# Fitting a nanobody to a cyanobacterial DUF4326 protein

The starting design is a 118-residue nanobody that lies across a mostly helical face of its target, a DUF4326 domain-containing protein from Cyanophyceae. Every structure and outcome here comes from computation, and no affinity has been measured.

Target: MMKVLNGYVSGFGQEVGIYIGRAGKGKAGSVLANPFHIGKDGNRSEVIAKYRVWLWKKMQEKDPQVLTELRRIHAEQANVICFCSPQPCHGDVVLKAAKWLAEQ

Starting nanobody: QVKLEESGGGLVQAGGSLRLSCAASGSSFSRLFIGWFRQAPGKEREFVADIMKSGSGTYYADSVKGRFTIYRDNYKNTVYLQMNSLKPEDTAVYYCNAYNVETEEAYWGQGTQVTVSS

The two are predicted to dock like this:
Amino acid sequence: MMKVLNGYVSGFGQEVGIYIGRAGKGKAGSVLANPFHIGKDGNRSEVIAKYRVWLWKKMQEKDPQVLTELRRIHAEQANVICFCSPQPCHGDVVLKAAKWLAEQ
Amino acid sequence: QVKLEESGGGLVQAGGSLRLSCAASGSSFSRLFIGWFRQAPGKEREFVADIMKSGSGTYYADSVKGRFTIYRDNYKNTVYLQMNSLKPEDTAVYYCNAYNVETEEAYWGQGTQVTVSS
Repeated sequence: MMKVLNGYVSGFGQEVGIYIGRAGKGKAGSVLANPFHIGKDGNRSEVIAKYRVWLWKKMQEKDPQVLTELRRIHAEQANVICFCSPQPCHGDVVLKAAKWLAEQ
Repeated sequence: QVKLEESGGGLVQAGGSLRLSCAASGSSFSRLFIGWFRQAPGKEREFVADIMKSGSGTYYADSVKGRFTIYRDNYKNTVYLQMNSLKPEDTAVYYCNAYNVETEEAYWGQGTQVTVSS
């Protein structure tokens, strides 16, 4: 488990996972949503790097909503759902962070 | 104002090693998140590696994981990229990037060429 699933391809409601995207498409936004946008904030690779720094900062600040969600993902061994997979996305960052946090 | 200066690039045969250096000058080194990107001819710039302040805060692109190591020397205000087991597909201009998440400012070095021959 603990894979990044594409919400367009996984057939909404057929796959069990935790949504980590922005508000929209009938879903509430996640506290783990990527606040950076391709174009405005750089290309895909640059945006994902900015997200990694942002998430690291949130974890160091002990943001309670972020920590709770990361711990839930690891505890449930949940897949995470976004709309950018199979293209690289912030979901890979989220899964690495959840695993790292559990090892503390 | 932050300035980044890359060094350590060059020509190397496949299987060889290089160490890139990114020296930061100006105030605020301790507040910067520093990493490496690369750009091969005809391709967009892509992420290679970055480092937070702790050893558990290193990240690598899948294509370089296990071969490249990023580390930081706060005394010298320098971030290094040790590149081992180099492949021809690693040929690119390597750019140091520094990012301040609080001001949302990014800084780029001039780039250093890495060429890996067969």

Numbering runs sequentially along each chain rather than following an antibody scheme. The binder's F33, M52, Y99 and V101, drawn from all three CDR loops, surround the target's V53. Binder D50 forms a salt bridge with target R52, while framework residues F37, R45 and W108 gather at target E46.

Each mutant carries several swaps in the nanobody and is compared with the template, the best design so far.

## CDR2 and CDR3 along the helical face

What's the binding verdict on D50P, S56E and Y59E? D50 pairs with target R52, S56 grazes target W100, and Y59 rests on target R52 and K96.

Result: Very unfavorable, with no reliable pose predicted. Losing both a salt bridge and an aromatic ring beside target R52 is a plausible cause.

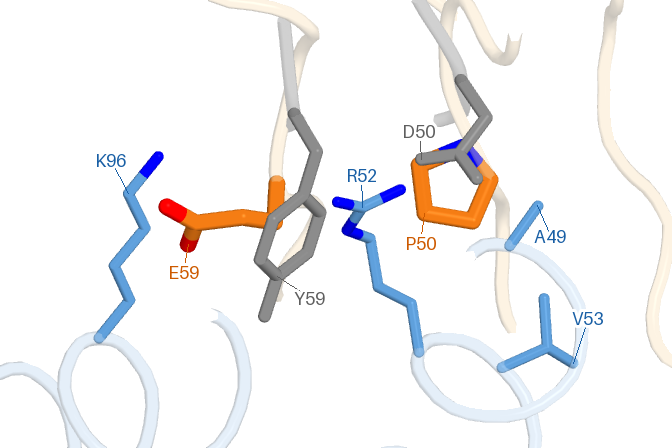
Y59E and D50P near target R52 and K96, with old side chains in gray, new ones in orange and target residues in blue. Dashes in these pictures mark polar contacts in a single prediction; a bond that most other predictions lack is treated as absent in the text.

Which way does affinity move with V101I and A106M? V101 touches target V53 and K57, while A106 has no steady partner.

Result: Upward, in the prediction. I101 keeps both contacts and M106 reaches target K50, although binder R45 loses its salt bridge. The larger side chains probably bury more greasy surface, including the lysine's hydrocarbon stem. This mutant becomes the template.

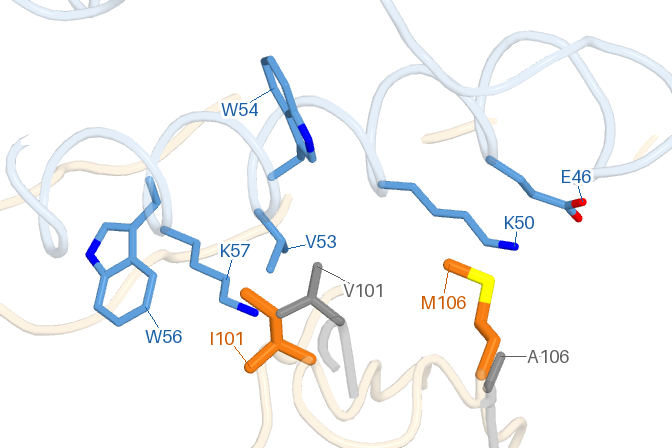
V101I and A106M beside target K50, V53 and K57.

Is the nanobody a worse binder after S56K and Y99R? S56 brushes target W56 and W100, and Y99 lies against target K50 and V53.

Result: Yes, it is predicted to be far worse, with no dependable pose. Both swaps bring positive charge toward a face rich in lysine and arginine, which may repel them.

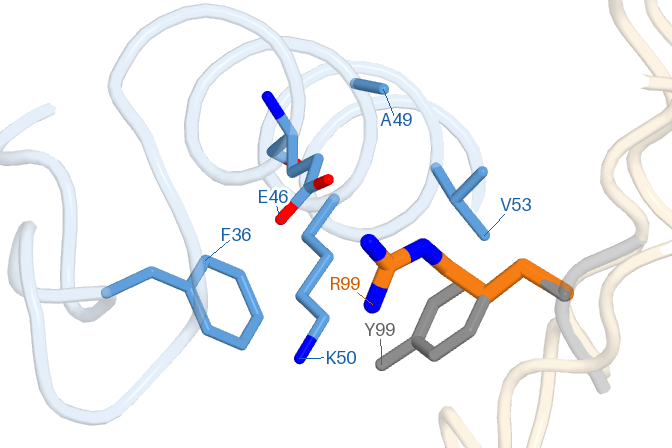
Y99R, laid onto the template's pose, near target K50 and V53.

## The aromatic residues and their neighbors

Up, down or flat after F33I and G55D? F33 covers target V53 and W56, and the backbone of G55 hydrogen-bonds to target W100.

Result: Predicted binding is down. I33 holds target V53 but loses W56, and D55 only skims target W100. Binder R45 regains its salt bridge, but that apparently cannot cover the losses.

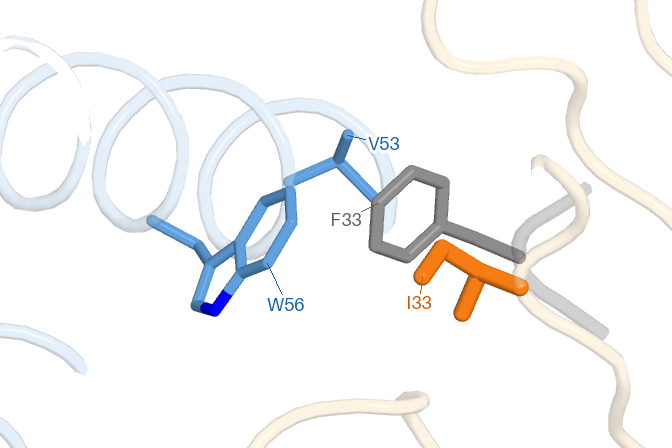
F33I beside target V53 and W56.

Does binding rise with Y59F and Y99L? Y59 leans on target R52 and K96, and Y99 on target K50 and V53.

Result: No, modelled binding falls. F59 has no steady contact, L99 keeps only target V53, and several contacts elsewhere disappear. The hydroxyl of Y59 may help seat its ring, though either swap could be responsible.

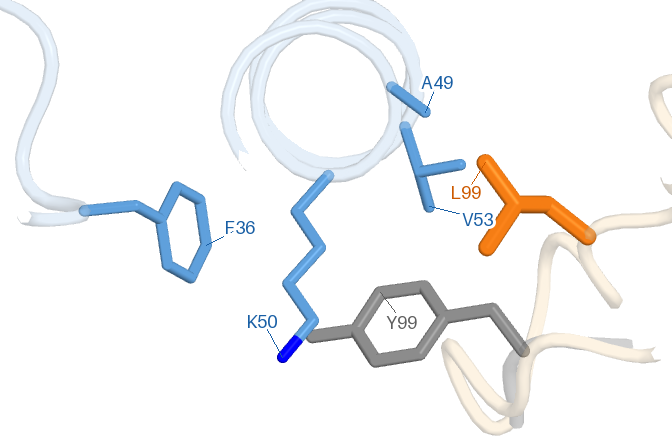
Y99L near target A49, K50 and V53.

Is binding lost with F33D, D50S and Y59D? The two rings cover target V53, W56, R52 and K96, and D50 pairs with that same arginine.

Result: Yes, predicted binding declines sharply, leaving no trustworthy pose. Acids might seem to suit a basic target, but here they displace rings that probably shield hydrophobic surface, and the existing salt bridge goes too.

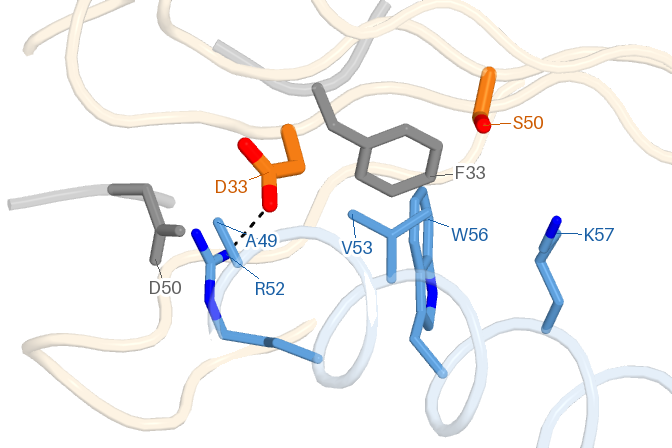
F33D and D50S facing target R52, V53 and W56.

## Around the target's R52 and V53

What's the verdict on D50F, S56N and I101E? D50 bridges to target R52, S56 grazes the target's W56 and W100, and I101 sits on target V53 and K57.

Result: Strongly unfavorable, and the model cannot place the binder reliably. Target R52 loses its countercharge, and a carboxylate beside target V53 is probably costly to bury.

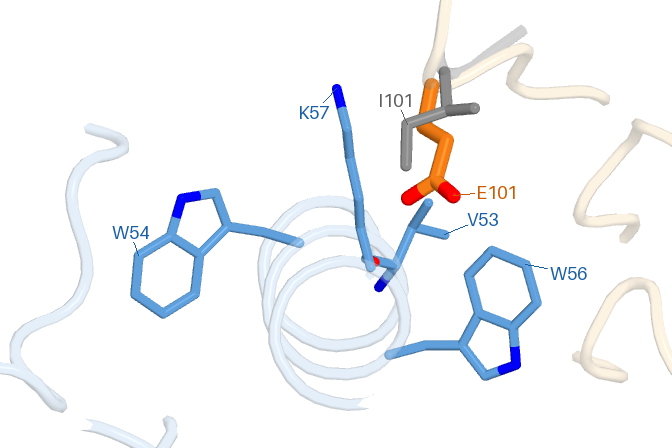
I101E, laid onto the template's pose, near target V53 and K57.

Where does affinity go with D50S, S56K and Y59I? D50 and Y59 both meet target R52, while S56 makes only glancing contacts.

Result: Steeply downward in the model, with no settled pose. Serine cannot replace the charge pairing, and isoleucine lacks a flat ring to lay along the arginine, so the binder likely loses its hold there.

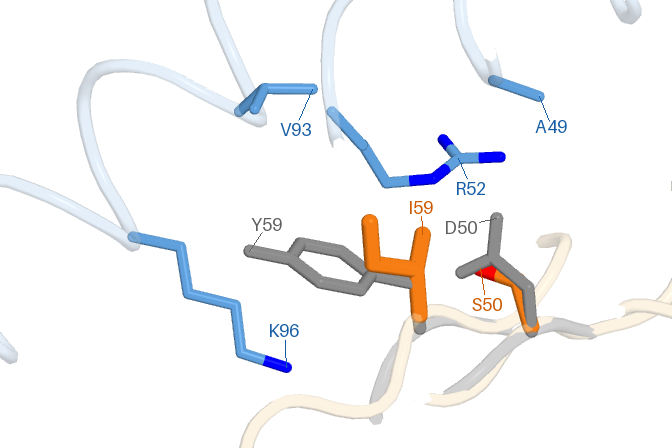
Y59I and D50S, laid onto the template's pose, near target R52 and K96.

Do F33E, K53M and I101M make a worse binder? Binder F33 and K53 both touch target W56, and I101 meets target V53 and K57.

Result: Yes, a much worse one by prediction, without a credible pose. Glutamate against a hydrophobic patch is the likeliest problem, but the methionines cannot be judged separately.

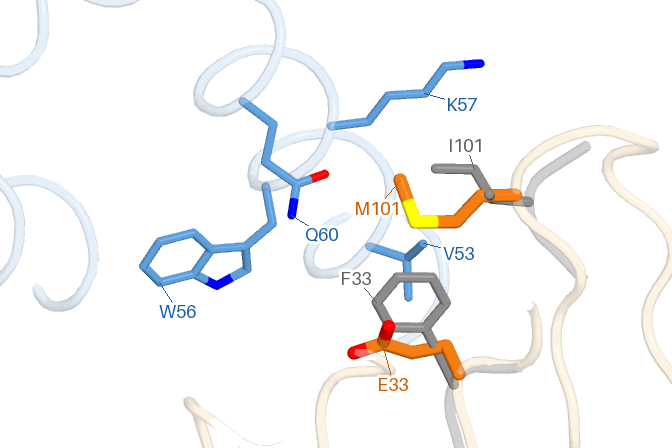
I101M and F33E around target V53, W56 and K57.

## The rings facing the target's W56 and K96

Up, down or flat with F33Y, T58D and Y59R? F33 rests on target V53 and W56. The backbone of T58 hydrogen-bonds to target K96, which Y59 touches along with target R52.

Result: Far down in the prediction, with no convincing pose. An arginine between two positive target residues is suspect, and the added hydroxyl at binder position 33 may also fit poorly.

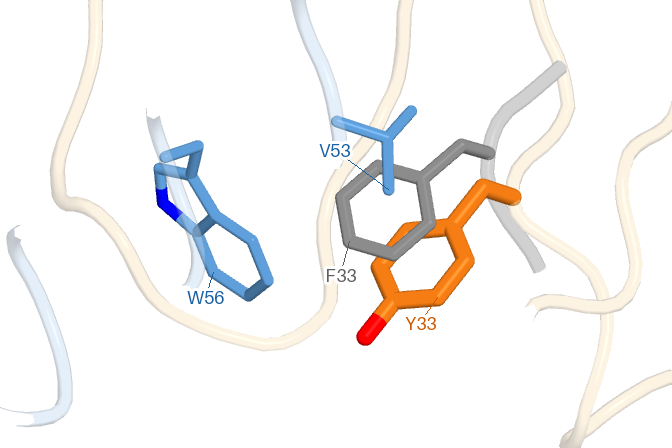
F33Y next to target V53 and W56.

Does binding rise after F33L, Y59N and Y99F? These three rings together cover the target's K50, R52, V53, W56 and K96.

Result: No, it is expected to fall a long way, and no reliable pose emerges. Two rings give way to smaller side chains, which probably leaves too little packing.

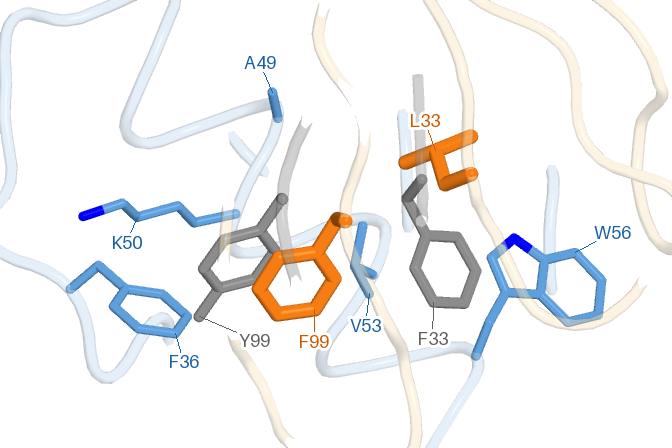
F33L and Y99F near target K50, V53 and W56.

Is binding lost with F33L and D50Y? F33 lies over target V53 and W56, and D50 offsets the charge of target R52.

Result: Yes, computed binding drops heavily and the pose is uncertain. Tyrosine removes the negative charge and may crowd the arginine.

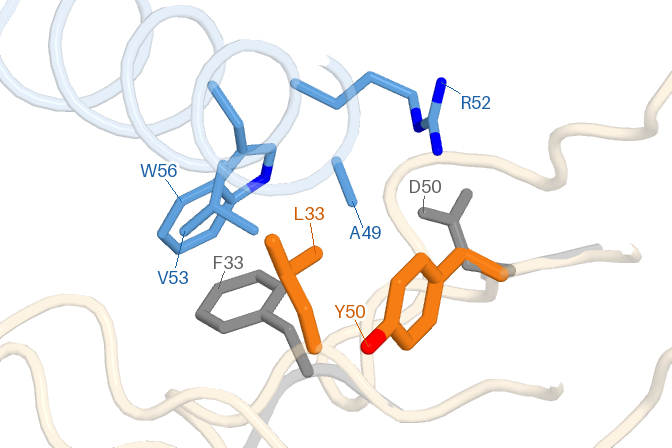
D50Y and F33L, laid onto the template's pose, near target R52, V53 and W56.

What's the verdict on F33L paired with Y59W? F33 contacts target V53 and W56, and Y59 contacts target R52 and K96.

Result: Unfavorable, with weaker predicted binding. Binder W59 adds target W56 and V93 to that position's partners, but L33 keeps only target V53, and binder M52 and K53 lose contacts. A bigger ring may just displace its neighbors. F33L does allow a pose here, which points to D50Y as the deeper problem in the previous mutant.

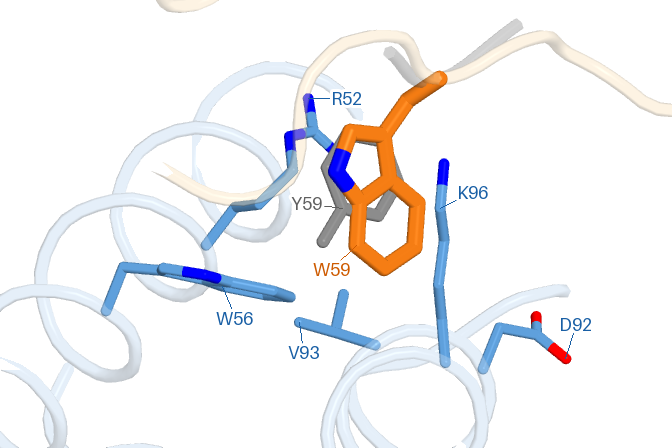
Y59W among target R52, W56, V93 and K96.

## The edges of the hydrophobic patch

Which way does affinity move with G57F, Y99I and E104I? Y99 touches target K50 and V53, while G57 and E104 have no steady partners.

Result: Upward, says the model. F57 reaches target W56, M59 and W100. I99 adds target A49 to the old contacts, and I104 meets target F36, K50 and V53. Binder R45 recovers its salt bridge, though binder M52 and K53 give up some packing. Two idle positions now cover hydrophobic surface, which likely explains the gain. All three swaps join the template.

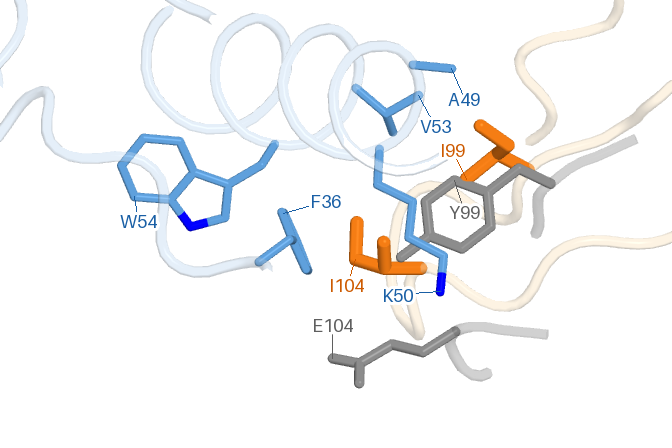
Y99I and E104I near target F36, A49, K50 and V53.

Is the binder worse after F57W and I99S? F57 sits on target W56, M59 and W100, and I99 on target A49, K50 and V53.

Result: No, it is predicted to bind about the same. Binder W57 trades target W100 for V93, K96 and A97, while S99 retains only target V53. A gain may offset a loss, or both positions may be tolerant. The template stays.

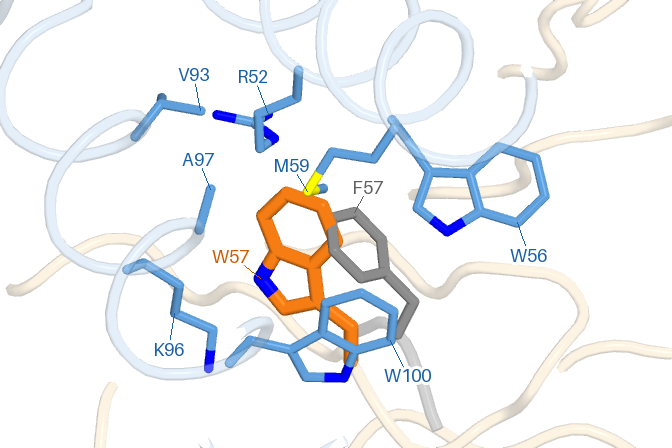
F57W among target W56, M59, V93, K96, A97 and W100.

Up, down or flat after R31N and K53W? R31 has no steady contact, and binder K53 now just brushes target Q60.

Result: Predicted binding is up, and both swaps are kept. Neither new residue steadily touches the target, so direct contacts don't explain it. Elsewhere, target K96 exchanges its hydrogen bond to binder T58 for one to Y59, plus a salt bridge with binder D62. Shedding two positive charges may help against this basic face.

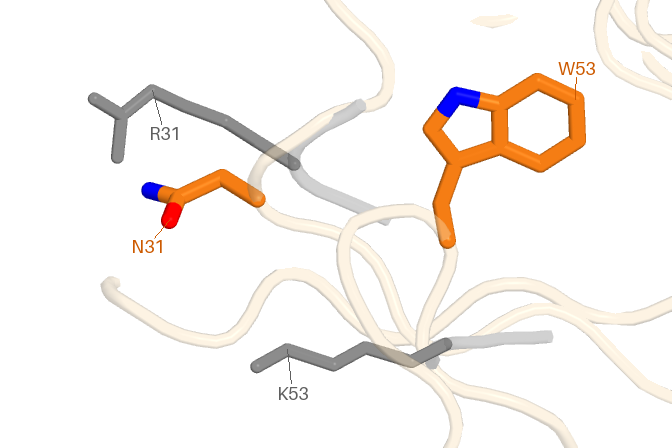
K53W and R31N, with the old binder laid onto the new pose and no target residue close enough to draw.

## What this target wants

The best design carries R31N, K53W, G57F, Y99I, V101I, E104I and A106M. It is predicted to bind far better than the start, with moderate confidence in the modelled interface.

Final nanobody: QVKLEESGGGLVQAGGSLRLSCAASGSSFSNLFIGWFRQAPGKEREFVADIMWSGSFTYYADSVKGRFTIYRDNYKNTVYLQMNSLKPEDTAVYYCNAINIETIEMYWGQGTQVTVSS

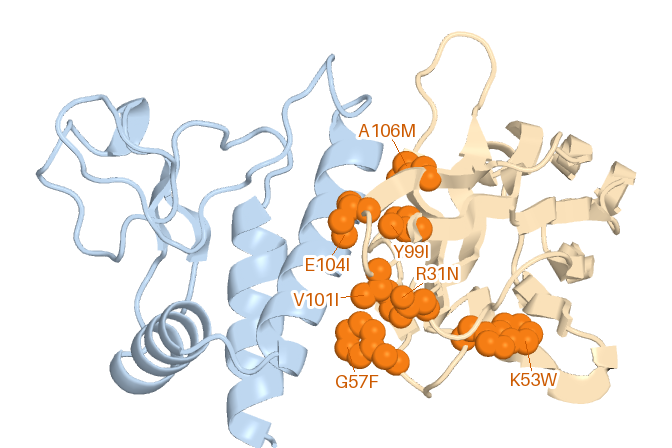
The final complex, with the target in pale blue, the binder in pale orange and side chains that differ from the start as orange spheres.

The predictions favor broad hydrophobic cover over the target's V53 and W56, extending to its F36 and the stem of K50. On the binder, that means rings at 33 and 57, isoleucines at 101 and 104, and methionine at 106. Position 99 looks more flexible, with isoleucine in the best design and serine tolerated alongside F57W.

Around that patch, they favor matched charges: binder D50 with target R52, D62 with target K96, E102 with target K57, and R45 with target E46. Binder Y59 lies along target R52 and K96 and hydrogen-bonds to the lysine.

Every mutant that replaces binder F33, D50 or Y59 fares worse, although none changes one of them alone. The predictions therefore favor keeping all three, and avoiding both acids on the hydrophobic patch and new positive charges near the target's lysines and arginine.